Scientist: How can a nanobody grip a helical surface where greasy side chains lie among acidic and basic ones? The target is the FAD assembly factor SdhE from an unclassified Devosia.

Target sequence: MTAGEEIAIRRKRLRYRAWHRGTKEMDLVLGPFADAHLENYDEAQLDKLEALMNEEDPPLLKWVLRQEEPPAHVDRSFLDLLIADHEARVAR

Starting nanobody: QVQLQESGGGLVQAGDSLRLSCAASGRTTNIRLMGWFRQAPGKEREFVAASVKDNFYADSVKGRFTISRNNAKNTVYLQMNSLKPEDTAVYYCVALQYPSYSSSSRYNLRVYWGQGTQVTVSS

Predicted structure:
């Protein structure tokens, strides 16, 4: 399997994970983000998304809704991108 | 407390270039993300590009659009090359600001949107 085939498979797996969080609310936070962003992500950017998706959903949702500060280990710059994407969709 | 003002939109032909600007004014300390979303008639507002630590692009514009930022002026730019009719939309500036830490545990990240600037690309 080539490196290009490996990253394409990784993008598909991460997109699937984004849409299958187990609640409609979390699916609608991460799924549309993945659809809009992942196709051109390199491995470092995919690492950032995967790290965020490895967090437990209850605290992740609170961070996205800006109800709770994320802990220090969370990549705040990348979380800002997710927040902006979510805000654009709910601002309609 | 932050106001965003976009400029640079207009009517152009396919293949042309445009440069959008968005200046933040007011209490602009600790603006972390500045970026661009766009909305075409009858469509949802969609991500275009953002500058945080790194630059991020939507698939449809990667290689044609370049985001850049002057933090001293709190201004973000979008250089749009090789424009296509599909790029026709109102372009909105967004800024995410983290004001000074409060004693509360609440996440106080603030979100600001500009009024939008129209970009129209004729075929």
């Amino acid at each position: 399997m080539t490196a290009g085939e490996e990253i394409a498979i990784r993008r598909k797996r991460l997109r699937y994970r984004a849409w299958h969080r187990g609640t409609k609310e979390m699916d609608l936070v991460l799924g549309p983000f993945a659809d809009a962003h992942l196709e051109n992500y390199d491995e470092a950017q995919l690492d950032k998304l995967e790290a965020l998706m490895n967090e437990e959903d209850p605290p992740l949702l609170k961070w996205v809704l800006r109800q709770e500060e994320p802990p220090a280990h969370v990549d705040r710059s990348f979380l800002d991108l997710l927040i902006a994407d979510h805000e654009a969709r709910v601002a309609r | 407390q932050v106001q965003l003002q976009e400029s640079g939109g207009g009517l152009v032909q396919a293949g042309d270039s445009l440069r959008l600007s968005c200046a933040a004014s007011g209490r602009t300390t600790n603006i972390r993300l500045m970026g661009w979303f766009r909305q075409a008639p009858g469509k949802e507002r969609e991500f275009v590009a953002a500058s945080v630590k790194d630059n991020f692009y939507a698939d449809s514009v990667k290689g044609r659009f370049t985001i850049s930022r002057n933090n001293a002026k709190n201004t973000v730019y979008l250089q749009m090359n090789s424009l296509k009719p599909e790029d026709t939309a109102v372009y909105y500036c967004v800024a995410l600001q983290y004001p000074s830490y409060s004693s509360s545990s609440r996440y106080n990240l603030r979100v600001y949107w500009g009024q939008g600037t129209q970009v129209t690309v004729s075929s």

Colleague: It must cover nonpolar patches without stranding charges. All structures and binding effects here are computed, not measured, and may be mistaken. Numbering is sequential along each chain rather than by antibody convention, and edits are always to the binder.

Scientist: What about leucine in place of both Asp54 and Phe56, isoleucine in place of Leu96 and methionine in place of Tyr101?

Colleague: That is a large predicted loss. Phe56 originally lies against target Tyr41, Gln45, Phe78 and Leu81, a patch leucine may fill poorly, but the variant has no reliable pose to inspect.

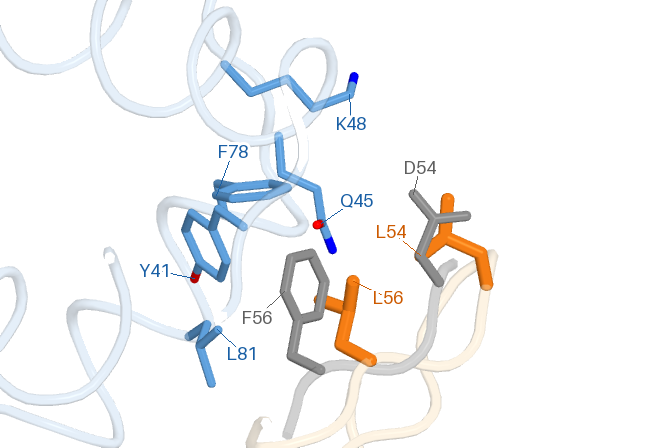
Leucine in place of Phe56 and Asp54 near target Tyr41, Lys48 and Phe78, with old side chains gray, new ones orange and target residues blue. Each close-up shows one of several predicted models, with close polar atoms joined by dashes; the discussion ignores those that don't recur across predictions.

Scientist: And threonine in place of Leu33, with glutamine in place of Tyr107?

Colleague: The pair is predicted to diminish binding sharply. Thr33 hydrogen-bonds to target Asp80 but gives up Leu81 and Ala84. Tyr107 spans target Trp63, Ile83 and the Arg66 loop, whereas glutamine reaches only Glu69. Lost nonpolar contact probably matters.

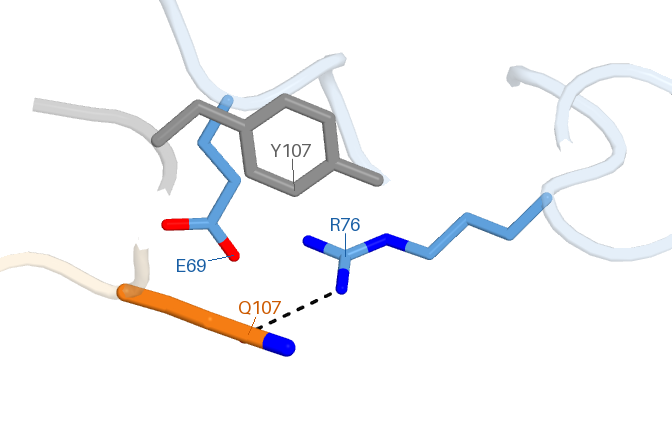
Glutamine in place of Tyr107 near target Glu69 and Arg76, with the old binder overlaid on the new pose.

Scientist: Suppose we take tyrosine in place of Phe56, glycine in place of Ala58, valine in place of Leu96 and leucine in place of Pro99?

Colleague: A predicted gain makes this the running best. Tyr56 keeps the ring's contacts, Val96 retains only target Asp80, and binder Asp59 gains a backbone hydrogen bond with target Ala36. No single edit can claim the credit.

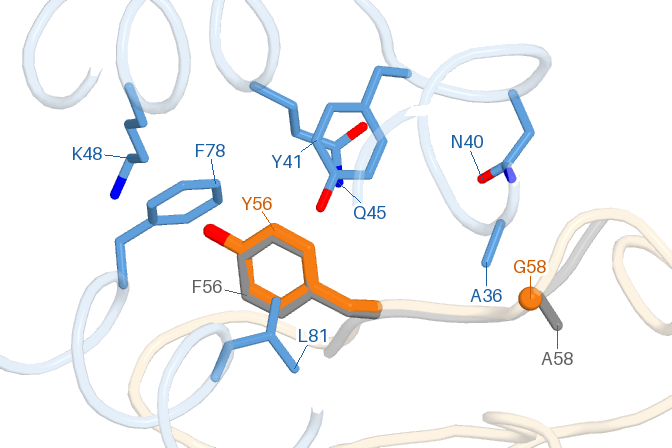
Tyrosine in place of Phe56 and glycine in place of Ala58, near target Ala36, Tyr41 and Phe78.

Scientist: What does valine in place of Leu109 do?

Colleague: It is predicted to boost binding and carries forward. Both residues touch target Arg66 and hydrogen-bond to it through their backbone, so contacts leave the gain unexplained.

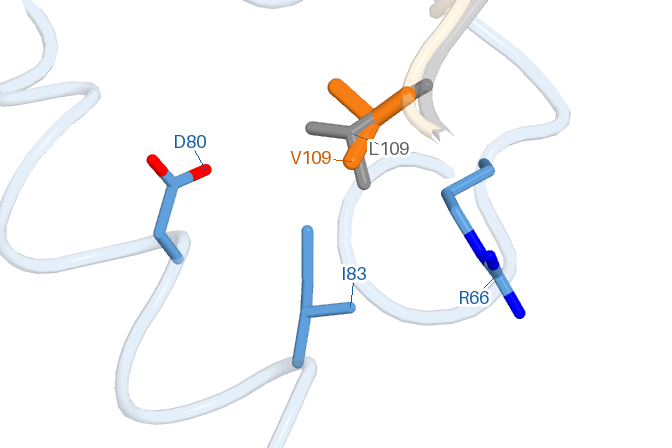
Valine in place of Leu109, near target Arg66 and Ile83.

Scientist: How about aspartate in place of Val52, leucine in place of Tyr56, serine in place of Tyr98 and lysine in place of Ser105?

Colleague: A large loss is predicted. Asp52 hydrogen-bonds to target Ser77 but approaches the like-charged Asp80. Leu56 abandons target Gln45, Phe78 and Leu81, and Ser98 loses the bond to target Glu69.

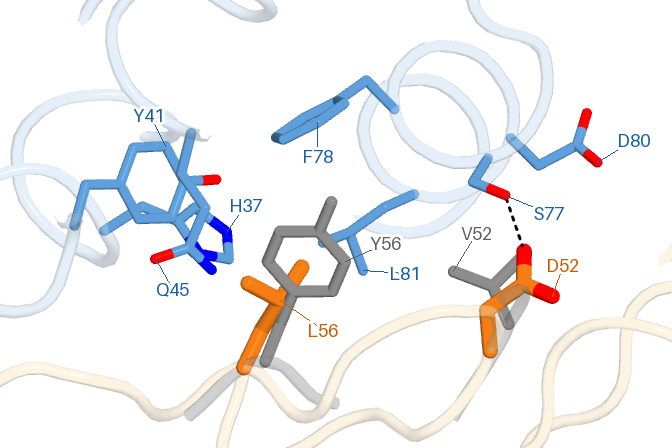
Leucine in place of Tyr56 and aspartate in place of Val52, near target Tyr41, Ser77 and Asp80.

Scientist: And glutamate in place of Arg32, glycine in place of Tyr56, threonine in place of Asp59 and arginine in place of Ser105?

Colleague: These are predicted to diminish binding greatly. Position 32 trades a salt bridge with target Asp80 for one with Arg76. Gly56 vacates the aromatic patch, and Thr59 loses hydrogen bonds to target Ala36, Glu39 and Asn40.

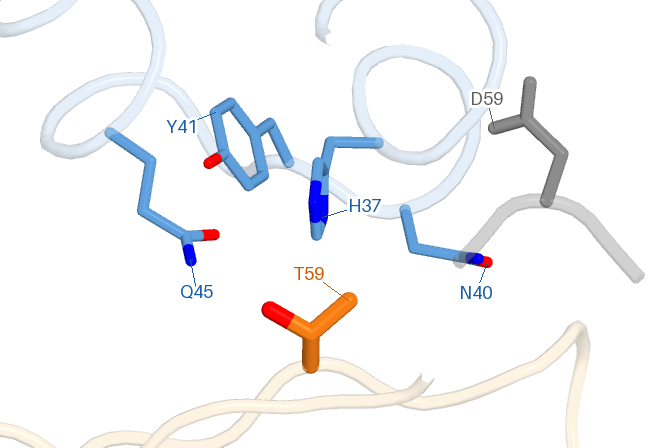
Threonine in place of Asp59 near target His37 and Asn40, with the old binder overlaid on the new pose.

Scientist: What of aspartate in place of both Tyr56 and Tyr98, tyrosine in place of Arg106 and arginine in place of Val111?

Colleague: The predicted loss is large. No dependable pose emerges, though a carboxylate should suit target Phe78 and Leu81 badly.

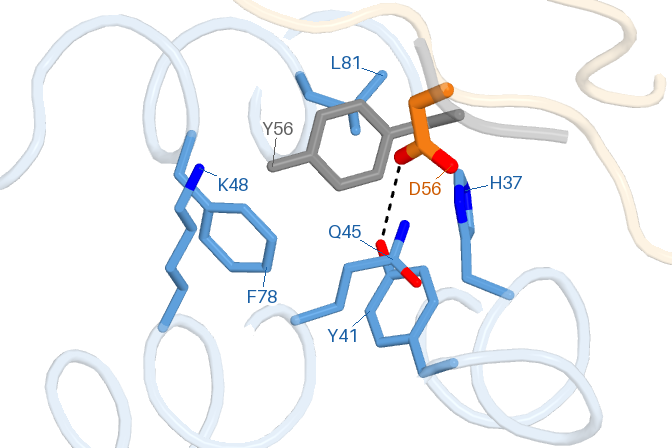
Aspartate in place of Tyr56, near target Tyr41, Phe78 and Leu81.

Scientist: Leucine in place of Arg106, alone?

Colleague: That is predicted to diminish binding. Arginine only grazes target residues Arg66 to Glu69, and leucine grazes fewer. Neighboring binder Tyr107 also leaves target Ile83, so the effect may be indirect.

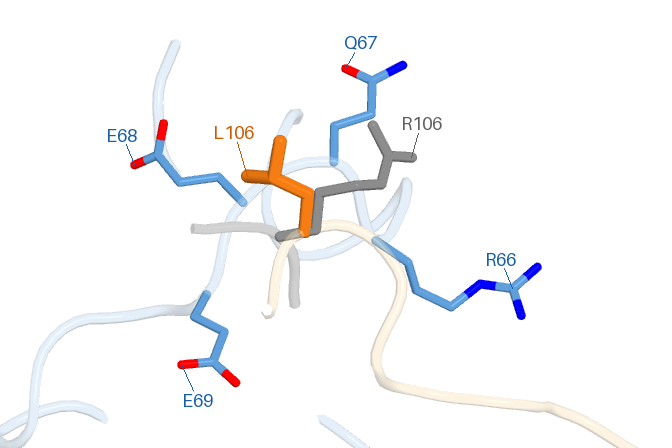
Leucine in place of Arg106, near target Arg66 to Glu69.

Scientist: Consider lysine in place of Arg32, phenylalanine in place of Asp59, glutamate in place of Tyr107 and tryptophan in place of Arg110.

Colleague: Together they bring a large predicted loss. The salt bridge to target Asp80 and position 59's hydrogen bonds disappear. Glu107 makes no lasting contact, perhaps repelled by target Glu68 and Glu69.

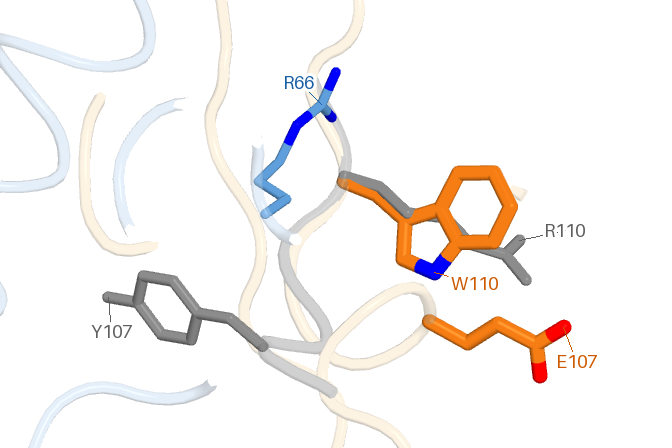
Glutamate in place of Tyr107 and tryptophan in place of Arg110 near target Arg66, with the old binder overlaid on the new pose.

Scientist: And alanine in place of Val52, valine in place of Tyr56, leucine in place of Val96 and asparagine in place of Tyr98?

Colleague: This is a predicted loss. Leu96 reaches target Ile83, but Ala52 and Asn98 lose their partners, and Val56 retains only target Leu81.

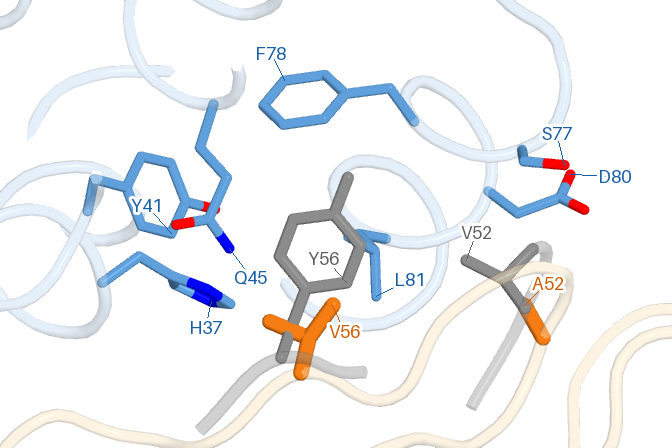
Valine in place of Tyr56 and alanine in place of Val52, near target Ser77, Phe78 and Leu81.

Scientist: What about just histidine in place of Tyr56?

Colleague: It too is predicted to diminish binding. Histidine hydrogen-bonds to target Tyr41 and still meets Phe78 and Leu81, but loses Gln45. I infer that this patch prefers a larger, less polar ring.

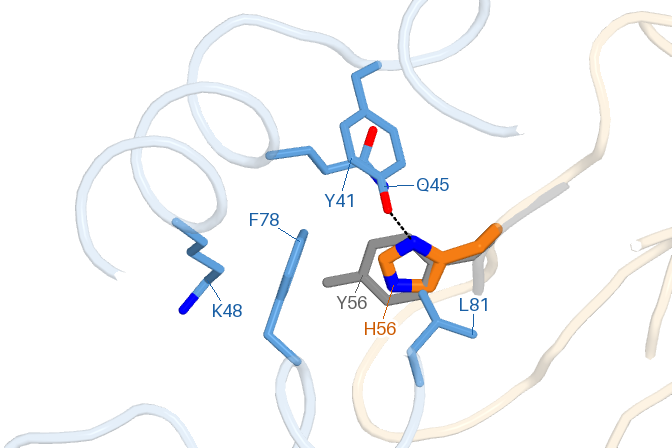
Histidine in place of Tyr56, near target Tyr41, Gln45 and Phe78.

Scientist: Take lysine in place of Arg32, aspartate in place of Lys53, leucine in place of Val96 and serine in place of Arg106.

Colleague: Predicted binding is essentially unchanged, so the running best stands. Asp53 forms a salt bridge with target Lys48 while Lys32 loses the one with Asp80, and these may offset each other.

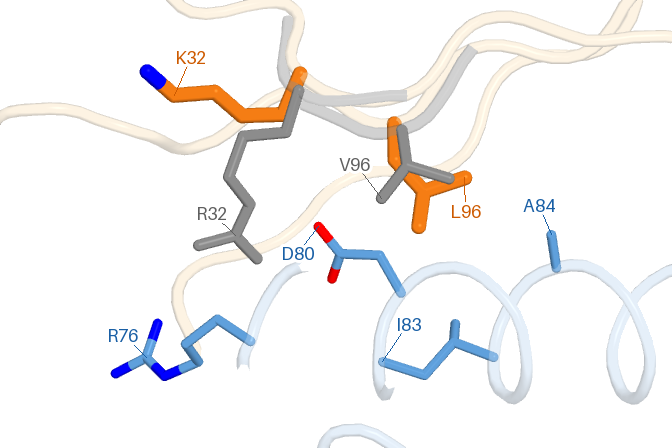
Leucine in place of Val96 and lysine in place of Arg32, near target Asp80 and Ile83.

Scientist: Serine in place of Asp54, with tyrosine in place of Ser105?

Colleague: That gives a large predicted loss. Ser105 has a backbone hydrogen bond with target Glu69. Tyrosine might crowd that loop, but without a trustworthy pose the cause stays open.

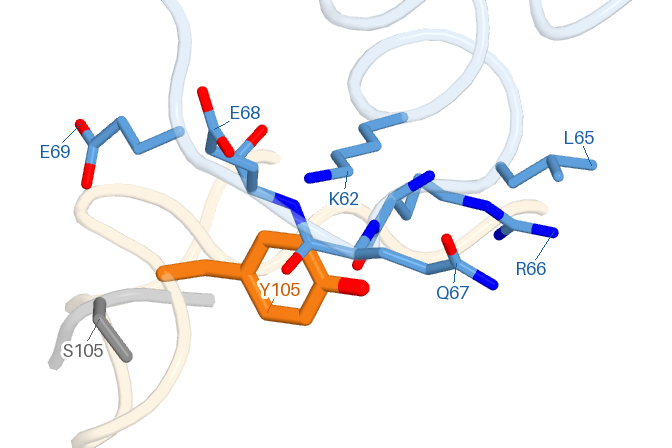
Tyrosine in place of Ser105 near target Arg66 to Glu69, with the variant overlaid on the earlier pose.

Scientist: And isoleucine in place of Val109?

Colleague: It is predicted to diminish binding. Contacts with target Arg66 persist, while binder Tyr107 leaves target Leu79 and Ile83. With both leucine and isoleucine trailing valine, space here may be tight.

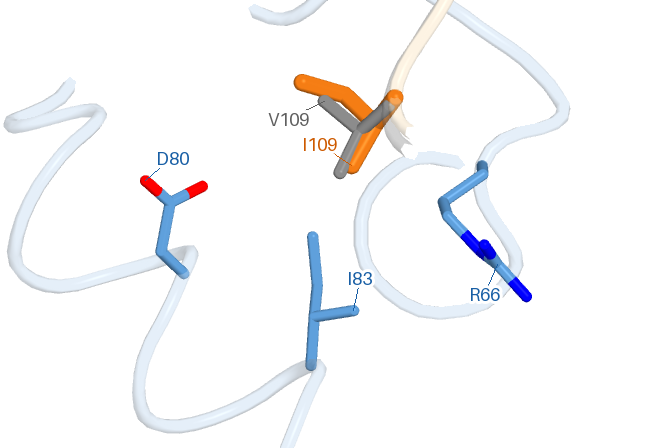
Isoleucine in place of Val109, near target Arg66 and Ile83.

Scientist: What about glutamine in place of Tyr98, lysine in place of Ser104, asparagine in place of Ser105 and glutamate in place of Val109?

Colleague: The prediction is a large loss. All four original residues lie by target Arg66 or Glu69, but the variant's pose is too uncertain to show what changes.

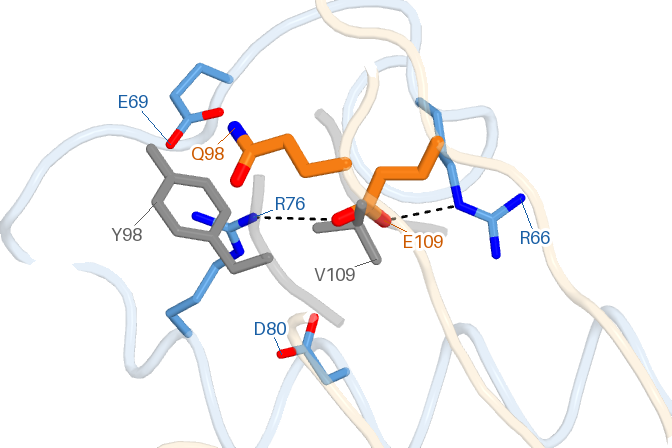
Glutamate in place of Val109 and glutamine in place of Tyr98, near target Arg66 and Glu69.

Scientist: Threonine in place of Val52, with aspartate in place of Lys53?

Colleague: The pair is predicted to boost binding and becomes the running best. Thr52 eases away from target Ser77. Lys53 makes little contact, whereas Asp53 forms a salt bridge with target Lys48, despite nearby Asp75. Binder Asp54 also gains a hydrogen bond to target Gln45. The charge pairing plausibly helps, though neither edit is isolated.

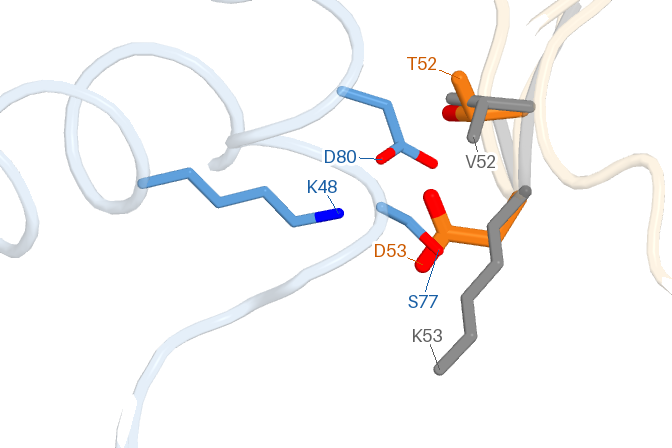
Aspartate in place of Lys53 and threonine in place of Val52, near target Lys48 and Ser77.

Scientist: Does glutamate in place of Arg110 matter?

Colleague: Predicted binding hardly moves, and arginine stays. Either residue only brushes target Arg66, which may be why reversing the charge matters little.

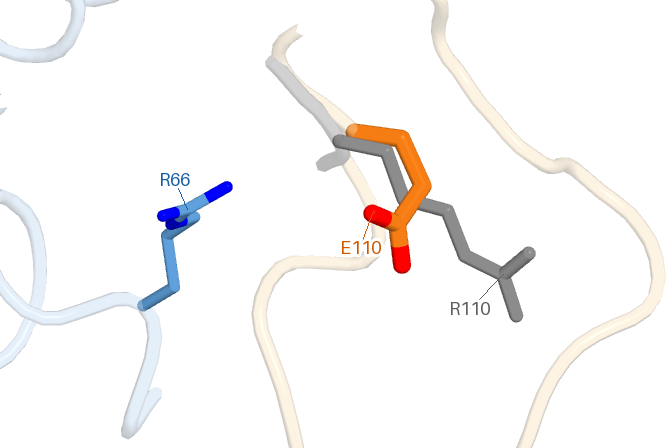
Glutamate in place of Arg110, near target Arg66.

Scientist: And glycine in place of Arg32, leucine in place of Asp54, and phenylalanine in place of both Tyr57 and Tyr98?

Colleague: That is a predicted loss. Leu54 rests against target Ala44, Gln45 and Lys48, but the salt bridge to target Asp80 and hydrogen bonds to Gln45 and Glu69 vanish. The added packing apparently cannot compensate.

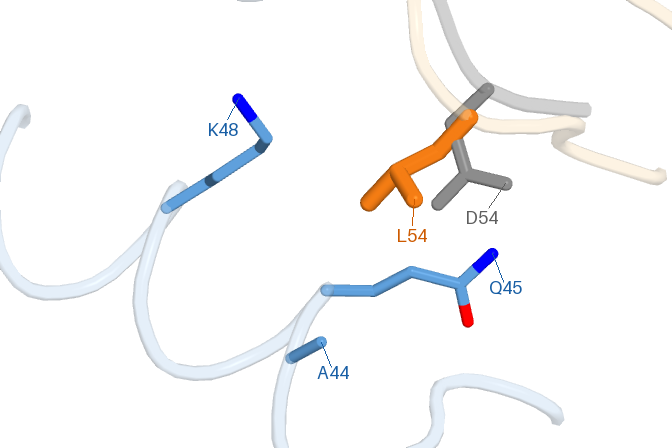
Leucine in place of Asp54, near target Ala44, Gln45 and Lys48.

Scientist: Which design comes out best overall?

Colleague: The one carrying Thr52, Asp53, Tyr56, Gly58, Val96, Leu99 and Val109. It is a large predicted gain over the start, with a confidently modelled interface.

Final nanobody: QVQLQESGGGLVQAGDSLRLSCAASGRTTNIRLMGWFRQAPGKEREFVAASTDDNYYGDSVKGRFTISRNNAKNTVYLQMNSLKPEDTAVYYCVAVQYLSYSSSSRYNVRVYWGQGTQVTVSS

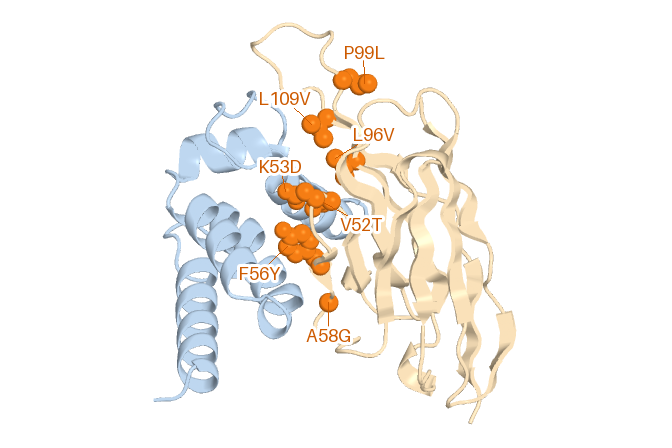
The final complex, with target pale blue, binder pale orange and side chains differing from the start as orange spheres.

Scientist: So what does this target want from a binder?

Colleague: The predictions favor tyrosine or phenylalanine at 56 against target Tyr41, Phe78 and Leu81, and compact valine at 109 beside target Arg66. Binder Leu33, Phe37 and Phe47 cover the helix from target Asp80 to Ala88. Evidence from combined edits also favors Tyr107 across the Arg66 loop and polar partners around the edges: Arg32 for target Asp80, Asp53 for target Lys48, Asp59 beside target Glu39 and Tyr98 for target Glu69. The predictions argue against small or strongly polar residues at 56, losing the ring at 107, leucine at 106 and extra bulk at 109.